An antibody Fv against a bacterial YCII-related protein

The target was a bacterial YCII-related domain-containing protein: MSVFALHYTYGGPPELLAEHRPAHRAFLRELHERGVNLASGPLGDDAALVVLEAADAAEVERLIQDDPLVVHGVVTEHTVREWSVTIGAVGGA

The starting design was an Fv with heavy (HC) and light (LC) variable domains: VH: QVQLVQSGAEVKKPGASVKVSCKAFGYSLTYDLIHWVRQAPGQGLEWVGWISFKNGKTNYAQKFQGRVTMTRDTSISTAYMELSRLRSDDTAVYYCARLGFFPSNPNIWGQGTMVTVSS VL: DIQMTQSPSSVSASVGDRVTIACRASESIDELLNWYQQRPGKAPQLLIYAAKYLESGVPSRFSGSGSGTDFTLTINSLQPEDFATYYCQQYFRRPRTFGGGTKLEIK

Predicted structure:
């Protein structure tokens, strides 16, 4: 298992984001309960950071295909990078 | 086809214990929580708790703390729920379930296991 | 624990009717509420997640609304297969809790 930084960039009209944000929050809450989403939150108005624990980057790509913001085209770009935590800790609440 | 298959019905006396199994087919449980939910005859659904297949961590409803133990065997994709010091009001159908709602973690329930507690 | 109160406890209706079922949480749960259908002798099945989103394969005659503490499930133009018991469930905070159920019976 490795830790990954997933960065979303949002596009499209603000009402599309608002329409699907509740389901997106439910998706991230589900992953958090399962110990996959270690921490997540918005970055300003048009982006988000999601810190995930998964076997590899391909698994992260598969997992996010279920994200309502990805499914409905709100996420216009994303990046997945492995993150080596050397100072501090993530996943503590 | 993804399914959860539970062990058969049990008849127990008050004070005994019961252990119900829940085996997954057609799916890897690596990141899953397996929930246990019971339903007394003619009554509503009551959440008992969950177990994480990832690390064996458990979370139990307060009502069952000290009487329930959930375990898993990753080698055979099987979750277990053991309820001890049975009382007649523990008579219920016990379901195991995946309580997701997305394609990678779908909502799937076992068929239920009737546990009858009678003297 | 967050208590979920459903009303009514039962309702009689005819094929083709519109039925509304209510669920109230004892505190705000945002939109983190699911609706389940349980047919007699069967395990529950998910209908709606996050208050208003249909699960895959659920007919469009089902709809959900609400946020905070007050939620509704609406079934338009009832079909014979819709006569079942319906449960709401919150997943905002542990433990997950269910409403007491609403039994929908054929008139």
């Amino acid at each position: 298992m490795s830790v990954f930084a997933l960065h979303y960039t949002y596009g499209g009209p603000p009402e599309l984001l608002a329409e699907h944000r509740p389901a997106h929050r439910a998706f991230l809450r589900e992953l958090h309960e399962r110990g996959v989403n270690l921490a997540s939150g918005p970055l300003g108005d048009d982006a988000a950071l999601v810190v995930l624990e998964a076997a590899d980057a391909a698994e992260v790509e598969r997992l996010i295909q279920d994200d309502p913001l990805v499914v409905h085209g709100v996420v216009t770009e994303h990046t997945v990078r492995e993150w080596s935590v050397t100072i501090g800790a993530v996943g503590g609440a | 086809q993804v399914q959860l298959v539970q062990s058969g019905a049990e008849v127990k006396k008050p004070g005994a214990s019961v252990k119900v199994s829940c085996k997954a087919f057609g799916y890897s449980l690596t990141y899953d929580l397996i929930h246990w939910v019971r339903q007394a005859p003619g009554q509503g659904l009551e959440w008992v708790g969950w177990i994480s297949f990832k690390n064996g961590k458990t979370n139990y409803a307060q009502k069952f703390q000290g009487r329930v133990t959930m375990t898993r065997d990753t080698s055979i994709s099987t979750a277990y729920m053991e309820l001890s010091r049975l009382r007649s009001d523990d008579t219920a159908v016990y379901y195991c379930a995946r309580l997701g709602f997305f394609p990678s973690n779908p909502n799937i329930w076992g068929q239920g296991t009737m546990v009858t507690v009678s003297s | 624990d967050i208590q979920m109160t459903q009303s009514p406890s039962s309702v009689s209706a005819s094929v083709g009717d519109r039925v509304t079922i209510a669920c109230r949480a004892s505190e705000s749960i945002d939109e983190l509420l699911n609706w389940y259908q349980q047919r007699p002798g069967k395990a529950p099945q998910l209908l709606i997640y996050a208050a208003k989103y249909l699960e895959s394969g659920v007919p469009s005659r089902f709809s959900g609304s609400g946020s905070g503490t007050d939620f509704t499930l609406t079934i338009n133009s009832l079909q014979p297969e819709d006569f079942a018991t319906y449960y709401c469930q919150q997943y905002f905070r542990r433990p997950r809790t269910f409403g007491g159920g609403t039994k929908l019976e054929i008139k």

All structures and effects on binding were predicted by computation, and none was measured. Numbering runs sequentially along each chain and follows no antibody scheme.

The Fv sat against a helical stretch of the target between Glu19 and Arg34. LC Glu31 and Tyr53 covered target Pro22 and Ala23, while LC Leu32, LC Tyr91 and HC Phe101 gathered around target Ala26. LC Arg94 and Arg96 formed salt bridges with target Glu33. Beyond this stretch, HC Tyr31 lay against target loop residues Met1 and Val36, and HC Lys54 paired with target Glu53 on a strand. The third HC binding loop, CDR-H3, reached target Asp66 through Phe102, Pro103 and Ser104. Each candidate was built on and compared with the incumbent, the best design so far.

1. HC G100R + LC L32N left the modelled interface about level. HC Gly100 had only grazed target Glu30, and the arginine found no lasting partner despite its complementary charge. LC Asn32 largely gave up the leucine's packing on target Ala26. New packing of HC Lys54 on target Met1 and HC Phe101 on target Phe27 may have compensated. The starting design remained the incumbent.

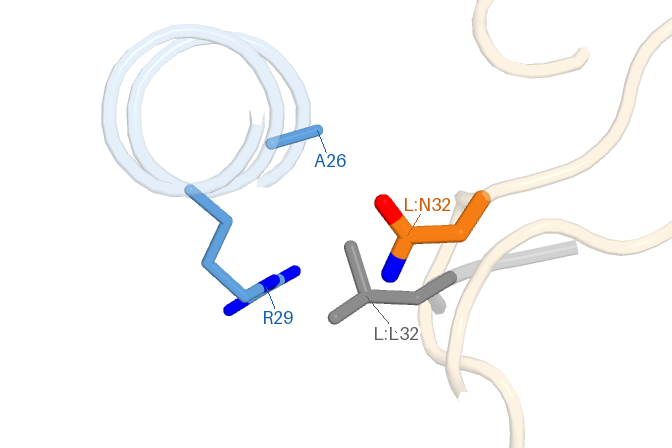
LC L32N is shown beside target Ala26 and Arg29, with the old side chain gray, the new one orange and target residues blue. Dashes in these pictures mark polar contacts in a single prediction; the text follows the consensus of the predictions, so the two can differ.

2. LC F92L made no appreciable difference to predicted binding and was not kept. In CDR-L3, the phenylalanine had hydrogen-bonded to target Arg29 through its backbone, whereas the leucine merely brushed that residue. Neither the bond nor the aromatic ring appeared essential in this pose.

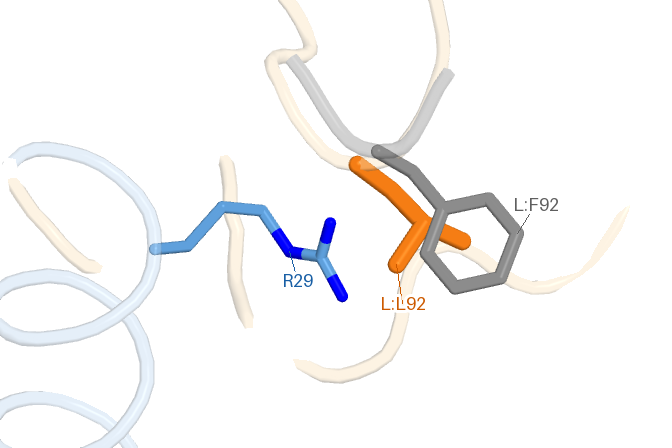
LC L92 replaces phenylalanine beside target Arg29 in this view of F92L.

3. With HC Y31D + HC L99D, the modelled interface deteriorated sharply, and the incumbent stood. HC Tyr31 had rested on target Met1, Val36 and Glu59 and hydrogen-bonded to Arg34 and Ala55, while HC Leu99 had skimmed target Glu30. The candidate could not be placed reliably. Putting carboxylates near target glutamates while removing a packing ring was plausibly costly, but the swaps were not tested separately.

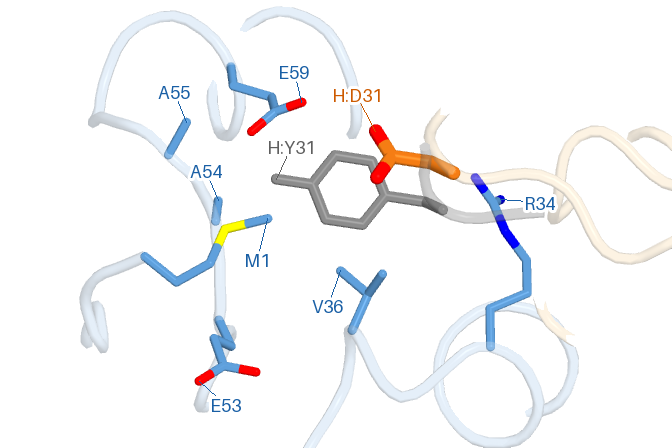
HC Y31D is laid onto the earlier pose, near target Met1, Arg34, Val36, Glu53 and Glu59.

4. HC D32N + LC Y53K was predicted to diminish binding and was set aside. HC residue 32 made only glancing contact with target Arg34 in either form. LC Tyr53 had packed against target Ala23 and hydrogen-bonded to the backbone of Glu19, and the flexible lysine held neither contact. That was the visible loss, although removing a negative charge near Arg34 could also have mattered.

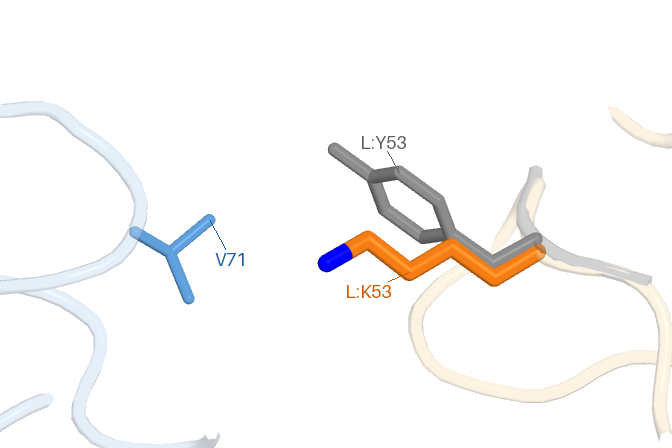
LC Y53K appears with target Val71, the old binder laid onto the new pose.

5. For HC Y31F + LC Y91N, predicted binding held steady, and the incumbent stayed. HC Phe31 kept the packing on target Met1 and Val36 and its own backbone bond to Arg34, but without a hydroxyl it lost the bond to Ala55. LC Asn91 let go of target Ala26. The ring at HC position 31 thus seemed more useful than its hydroxyl, and LC Tyr91 appeared replaceable.

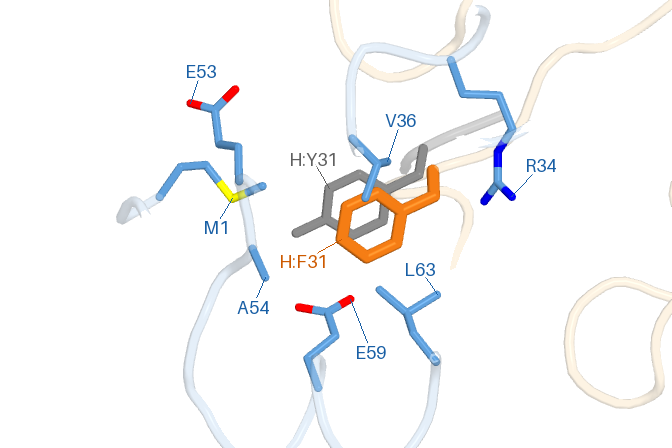
HC Y31F is drawn among target residues including Met1, Arg34, Val36 and Glu59.

6. The modelled interface deteriorated with HC T30K + HC L33I, and neither swap was retained. HC Thr30 had scarcely reached target Met1, whereas HC Leu33 had leaned on target Glu33 and Arg34. Isoleucine branches closer to the backbone and may have fitted less well, but with no dependable pose for the candidate, the cause remained open.

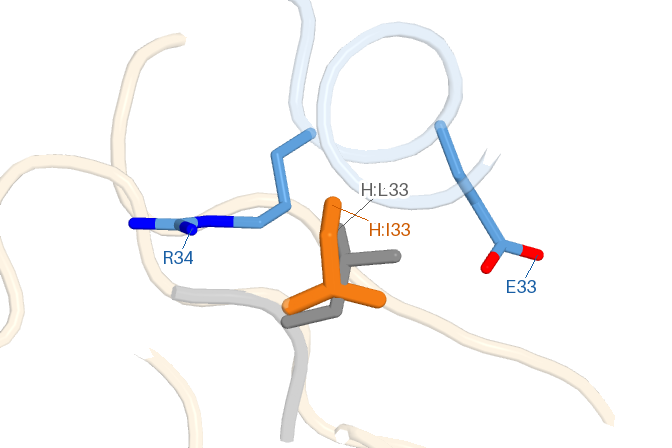
HC L33I is shown next to target Glu33 and Arg34.

7. HC Y31K + LC R96K lowered predicted binding and was dropped. The swaps replaced the ring lying on target Met1 and Val36 and an arginine paired with target Glu33. The new pose was too uncertain to assign contacts. Lysine lacks both the flat face of tyrosine and the forked hydrogen-bonding group of arginine, so either swap could have contributed.

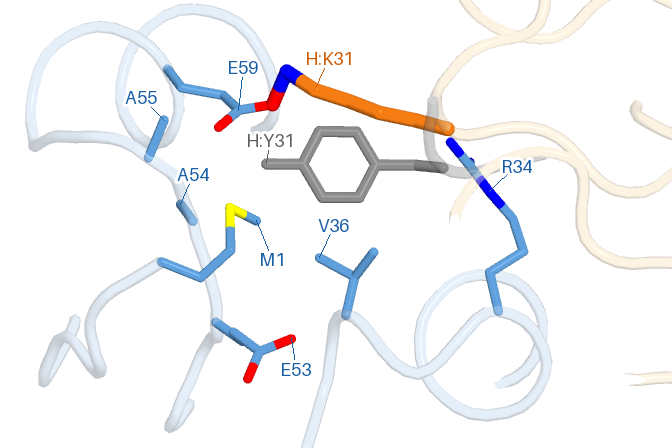
HC Y31K is shown with target residues including Met1, Arg34, Val36 and Glu53.

8. LC D30Y was predicted to boost binding greatly and became the incumbent. The CDR-L1 aspartate had lacked a stable partner, but the tyrosine packed against target Pro22, whose nonpolar ring suits an aromatic face. The pose also shifted. HC Tyr31 exchanged its contacts with target Ala55 and Glu59 for packing on Gly35 and a hydrogen bond to Glu53. HC Ser52 gained a bond to the backbone of target Glu33, and HC Lys54 lost its bond to that of Gly35. The benefit belonged to this swap, though it may have arisen partly through the rearrangement.

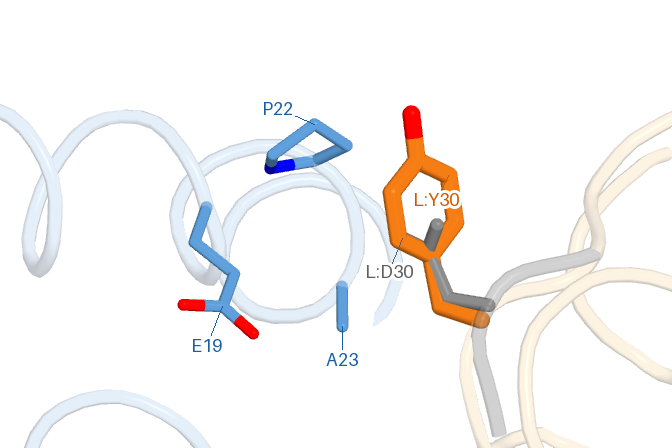
LC D30Y appears with target Glu19, Pro22 and Ala23, the old binder laid onto the new pose.

9. HC P103L left predicted binding much as it was and was not carried forward. Leucine preserved the packing on target Asp66 and added a hydrogen bond to it from the backbone, where proline has no amide hydrogen to offer. Greater loop flexibility may have offset the new bond.

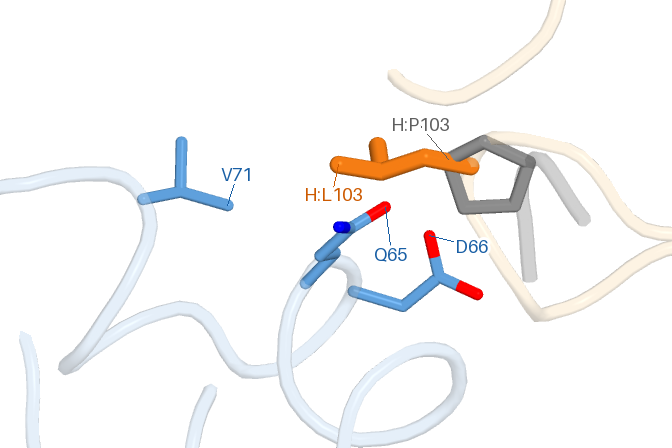
HC P103L is drawn near target Gln65, Asp66 and Val71.

10. After HC F102Y, the modelled interface was neither better nor worse, so the incumbent remained. Phenylalanine had touched target Phe27, Glu30, Leu31, Arg34 and Asp66, and tyrosine retained only Phe27 and Asp66. The narrower footprint carried no evident cost, suggesting that some of this packing contributed little.

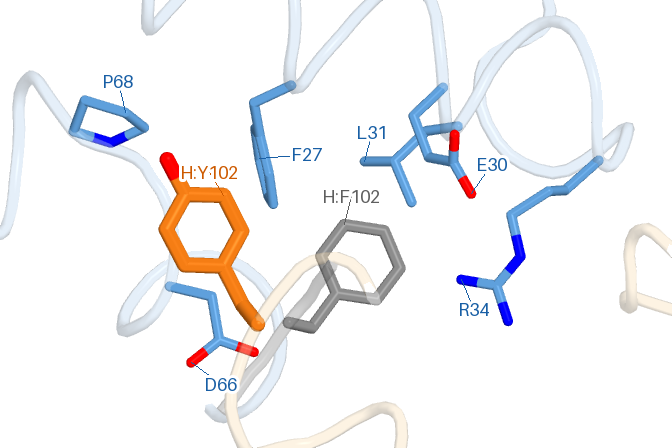
HC F102Y is shown among target Phe27, Glu30, Leu31, Arg34, Asp66 and Pro68.

11. HC P103F + LC Y30L caused the modelled interface to deteriorate and was discarded. LC Leu30 still covered target Pro22 and also reached Ala23, but bulky HC Phe103 kept little of the proline's contact with target Asp66. The pose moved, with HC Tyr31 bonding to target Ala55 again in place of Glu53, and HC Phe101 leaving target Ala26. This partial return toward the starting arrangement may explain the decline, though either swap could have driven it.

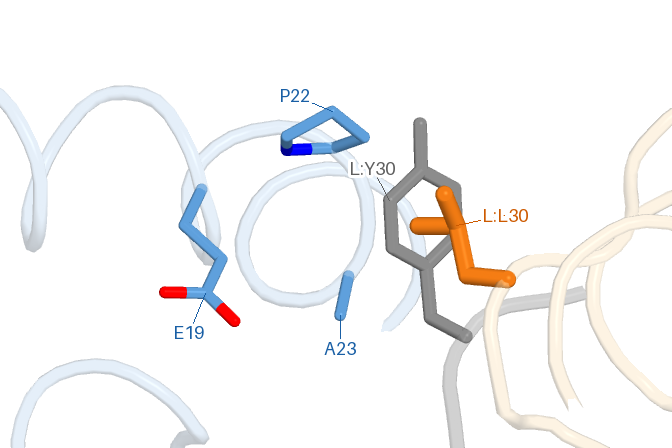
LC Y30L is shown beside target Glu19, Pro22 and Ala23.

12. With HC L29I + HC S52A, the modelled interface improved, and both swaps entered the incumbent. HC residue 29 had no persistent target contact before or after, and HC Ala52 gave up the serine's bond to the backbone of target Glu33. Elsewhere, HC Lys54 bonded to the backbone of target Gly35, and the HC Ser104 backbone to target Asp66. At target Arg34, HC Asn105 traded a hydrogen bond for packing and HC Asp32 lost a salt bridge. The local contacts did not explain the gain, which may have reflected resettling of the loops.

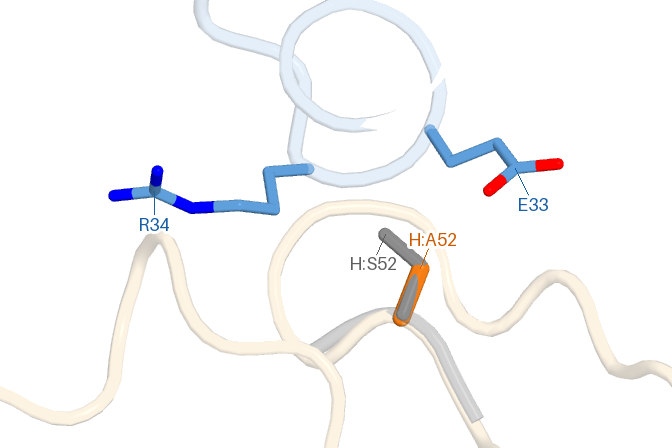
HC S52A is drawn next to target Glu33 and Arg34.

13. Predicted binding fell with HC Y31W + HC F101S, leaving the incumbent in place. Tryptophan maintained the packing on target Met1, Gly35 and Val36 but lay against Glu53 without hydrogen-bonding to it. HC Phe101 had covered target Ala26, Phe27 and Glu30, whereas the small serine only grazed Glu30. Uncovering that helical face was a likely cost, although the tryptophan may have shared the blame, and HC Lys54 also lost its bond to target Gly35.

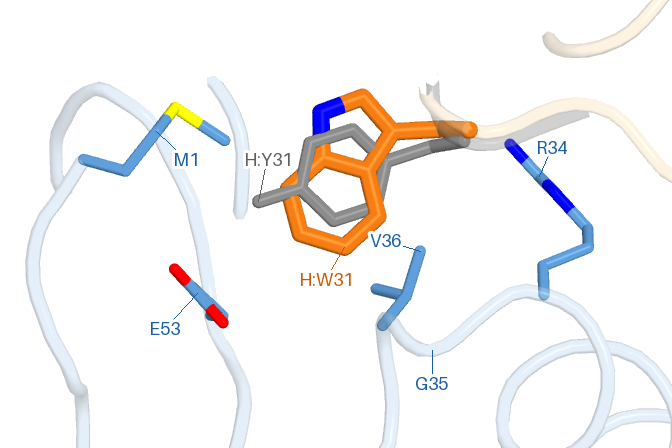
HC Y31W is shown among target Met1, Arg34, Gly35, Val36 and Glu53.

14. HC F102G + LC R94Y was predicted to boost binding and took over as incumbent. Glycine surrendered the ring's packing on target Phe27 and Glu30 and hardly reached Asp66, which HC Pro103 also released. LC Tyr94 hydrogen-bonded to target Glu30 in place of the arginine's salt bridge with Glu33. HC Lys57 now paired with target Glu33 and HC Ser104 packed against target Leu63, although HC Arg98 came close to the like-charged target Arg34. A smaller, more flexible residue may have let the loops redistribute their contacts, but neither swap could be credited alone.

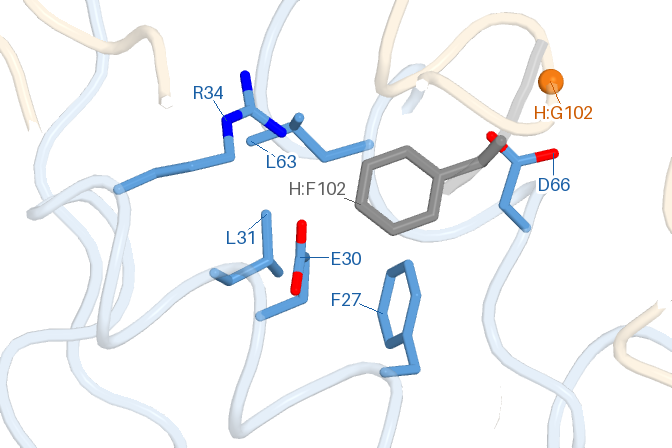
HC F102G appears with target Phe27, Glu30, Leu31, Arg34, Leu63 and Asp66.

15. Under HC R98Y + LC R96N, the modelled interface deteriorated, and the incumbent was retained. HC Tyr98 removed the positive charge near target Arg34 but made little contact itself. LC Asn96 lost the arginine's salt bridge, by then made with target Glu30. HC Ser104 also lost its packing on target Leu63 and its hydrogen bonding to Asp66. These losses probably outweighed any relief from repulsion.

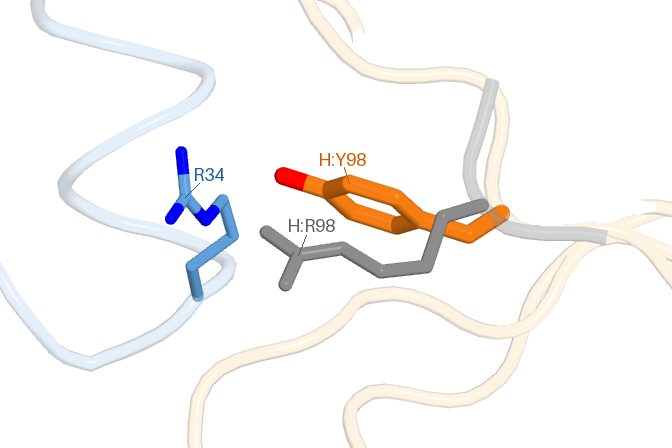
HC R98Y is shown beside target Arg34.

16. HC N105R + LC E31Y produced no clear change in predicted binding and was not adopted. LC Tyr31 replaced the glutamate's hydrogen bond to target His72 with a bond to His20, and spread over His20, Ala23, Pro68 and His72. HC Arg105 still packed against target Arg34 but set a positive charge beside it, while HC Arg98 no longer lay close. Gains and costs may have cancelled.

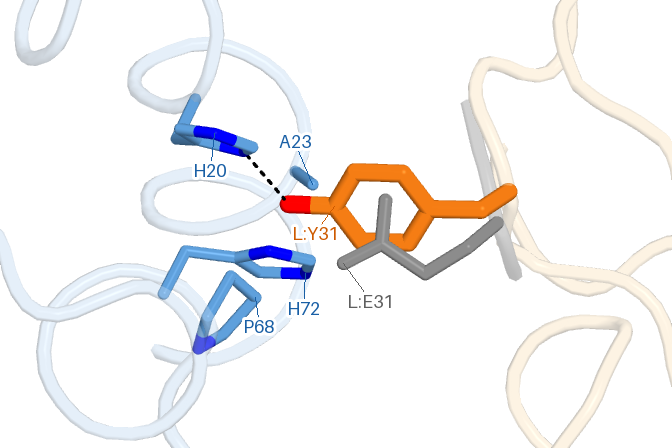
LC E31Y is drawn among target His20, Ala23, Pro68 and His72.

Candidate 14 was the best of the series, carrying HC L29I + HC S52A + HC F102G + LC D30Y + LC R94Y. Its interface was modelled with confidence, and its predicted binding far exceeded that of the start. Its sequence was: VH: QVQLVQSGAEVKKPGASVKVSCKAFGYSITYDLIHWVRQAPGQGLEWVGWIAFKNGKTNYAQKFQGRVTMTRDTSISTAYMELSRLRSDDTAVYYCARLGFGPSNPNIWGQGTMVTVSS VL: DIQMTQSPSSVSASVGDRVTIACRASESIYELLNWYQQRPGKAPQLLIYAAKYLESGVPSRFSGSGSGTDFTLTINSLQPEDFATYYCQQYFRYPRTFGGGTKLEIK

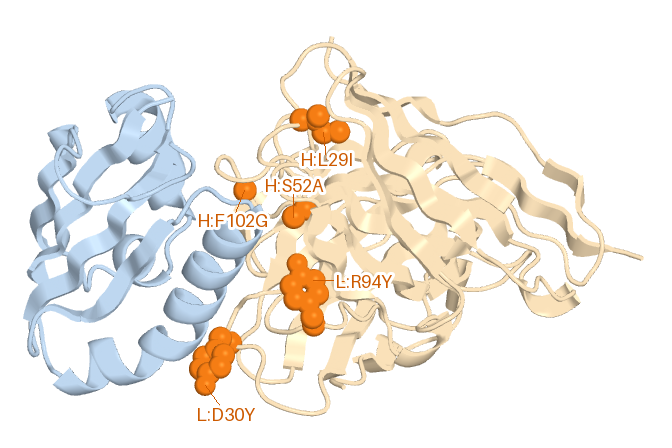
The whole final complex is shown with the target pale blue, the binder pale orange and side chains that differ from the start as orange spheres.

The predictions favored aromatic cover along the target helix, with LC Tyr30 on Pro22 and Ala23, and HC Phe101 on Phe27 and Glu30. Tyrosine at LC position 30 had the clearest support, since it was tested alone. At target Met1 and Val36, they favored a tyrosine-sized ring at HC position 31. Phenylalanine was tolerated in the starting pose, while aspartate, lysine and tryptophan appeared only in poorer candidates, each with a second swap.

Around this packing, the favored design gave the target's acidic residues polar or positive partners: HC Lys54 for Glu53, HC Lys57 for Glu33, LC Tyr94 and Arg96 for Glu30, and HC Ser104 for Asp66. HC Leu33 lay over target Glu33 and Arg34, and small residues sufficed at HC positions 52 and 102 alongside their companion swaps. On the evidence of paired swaps, the predictions argued against adding acids near the target's glutamates, stripping the rings from HC Phe101 or LC Tyr53, and replacing HC Leu33 or LC Arg96.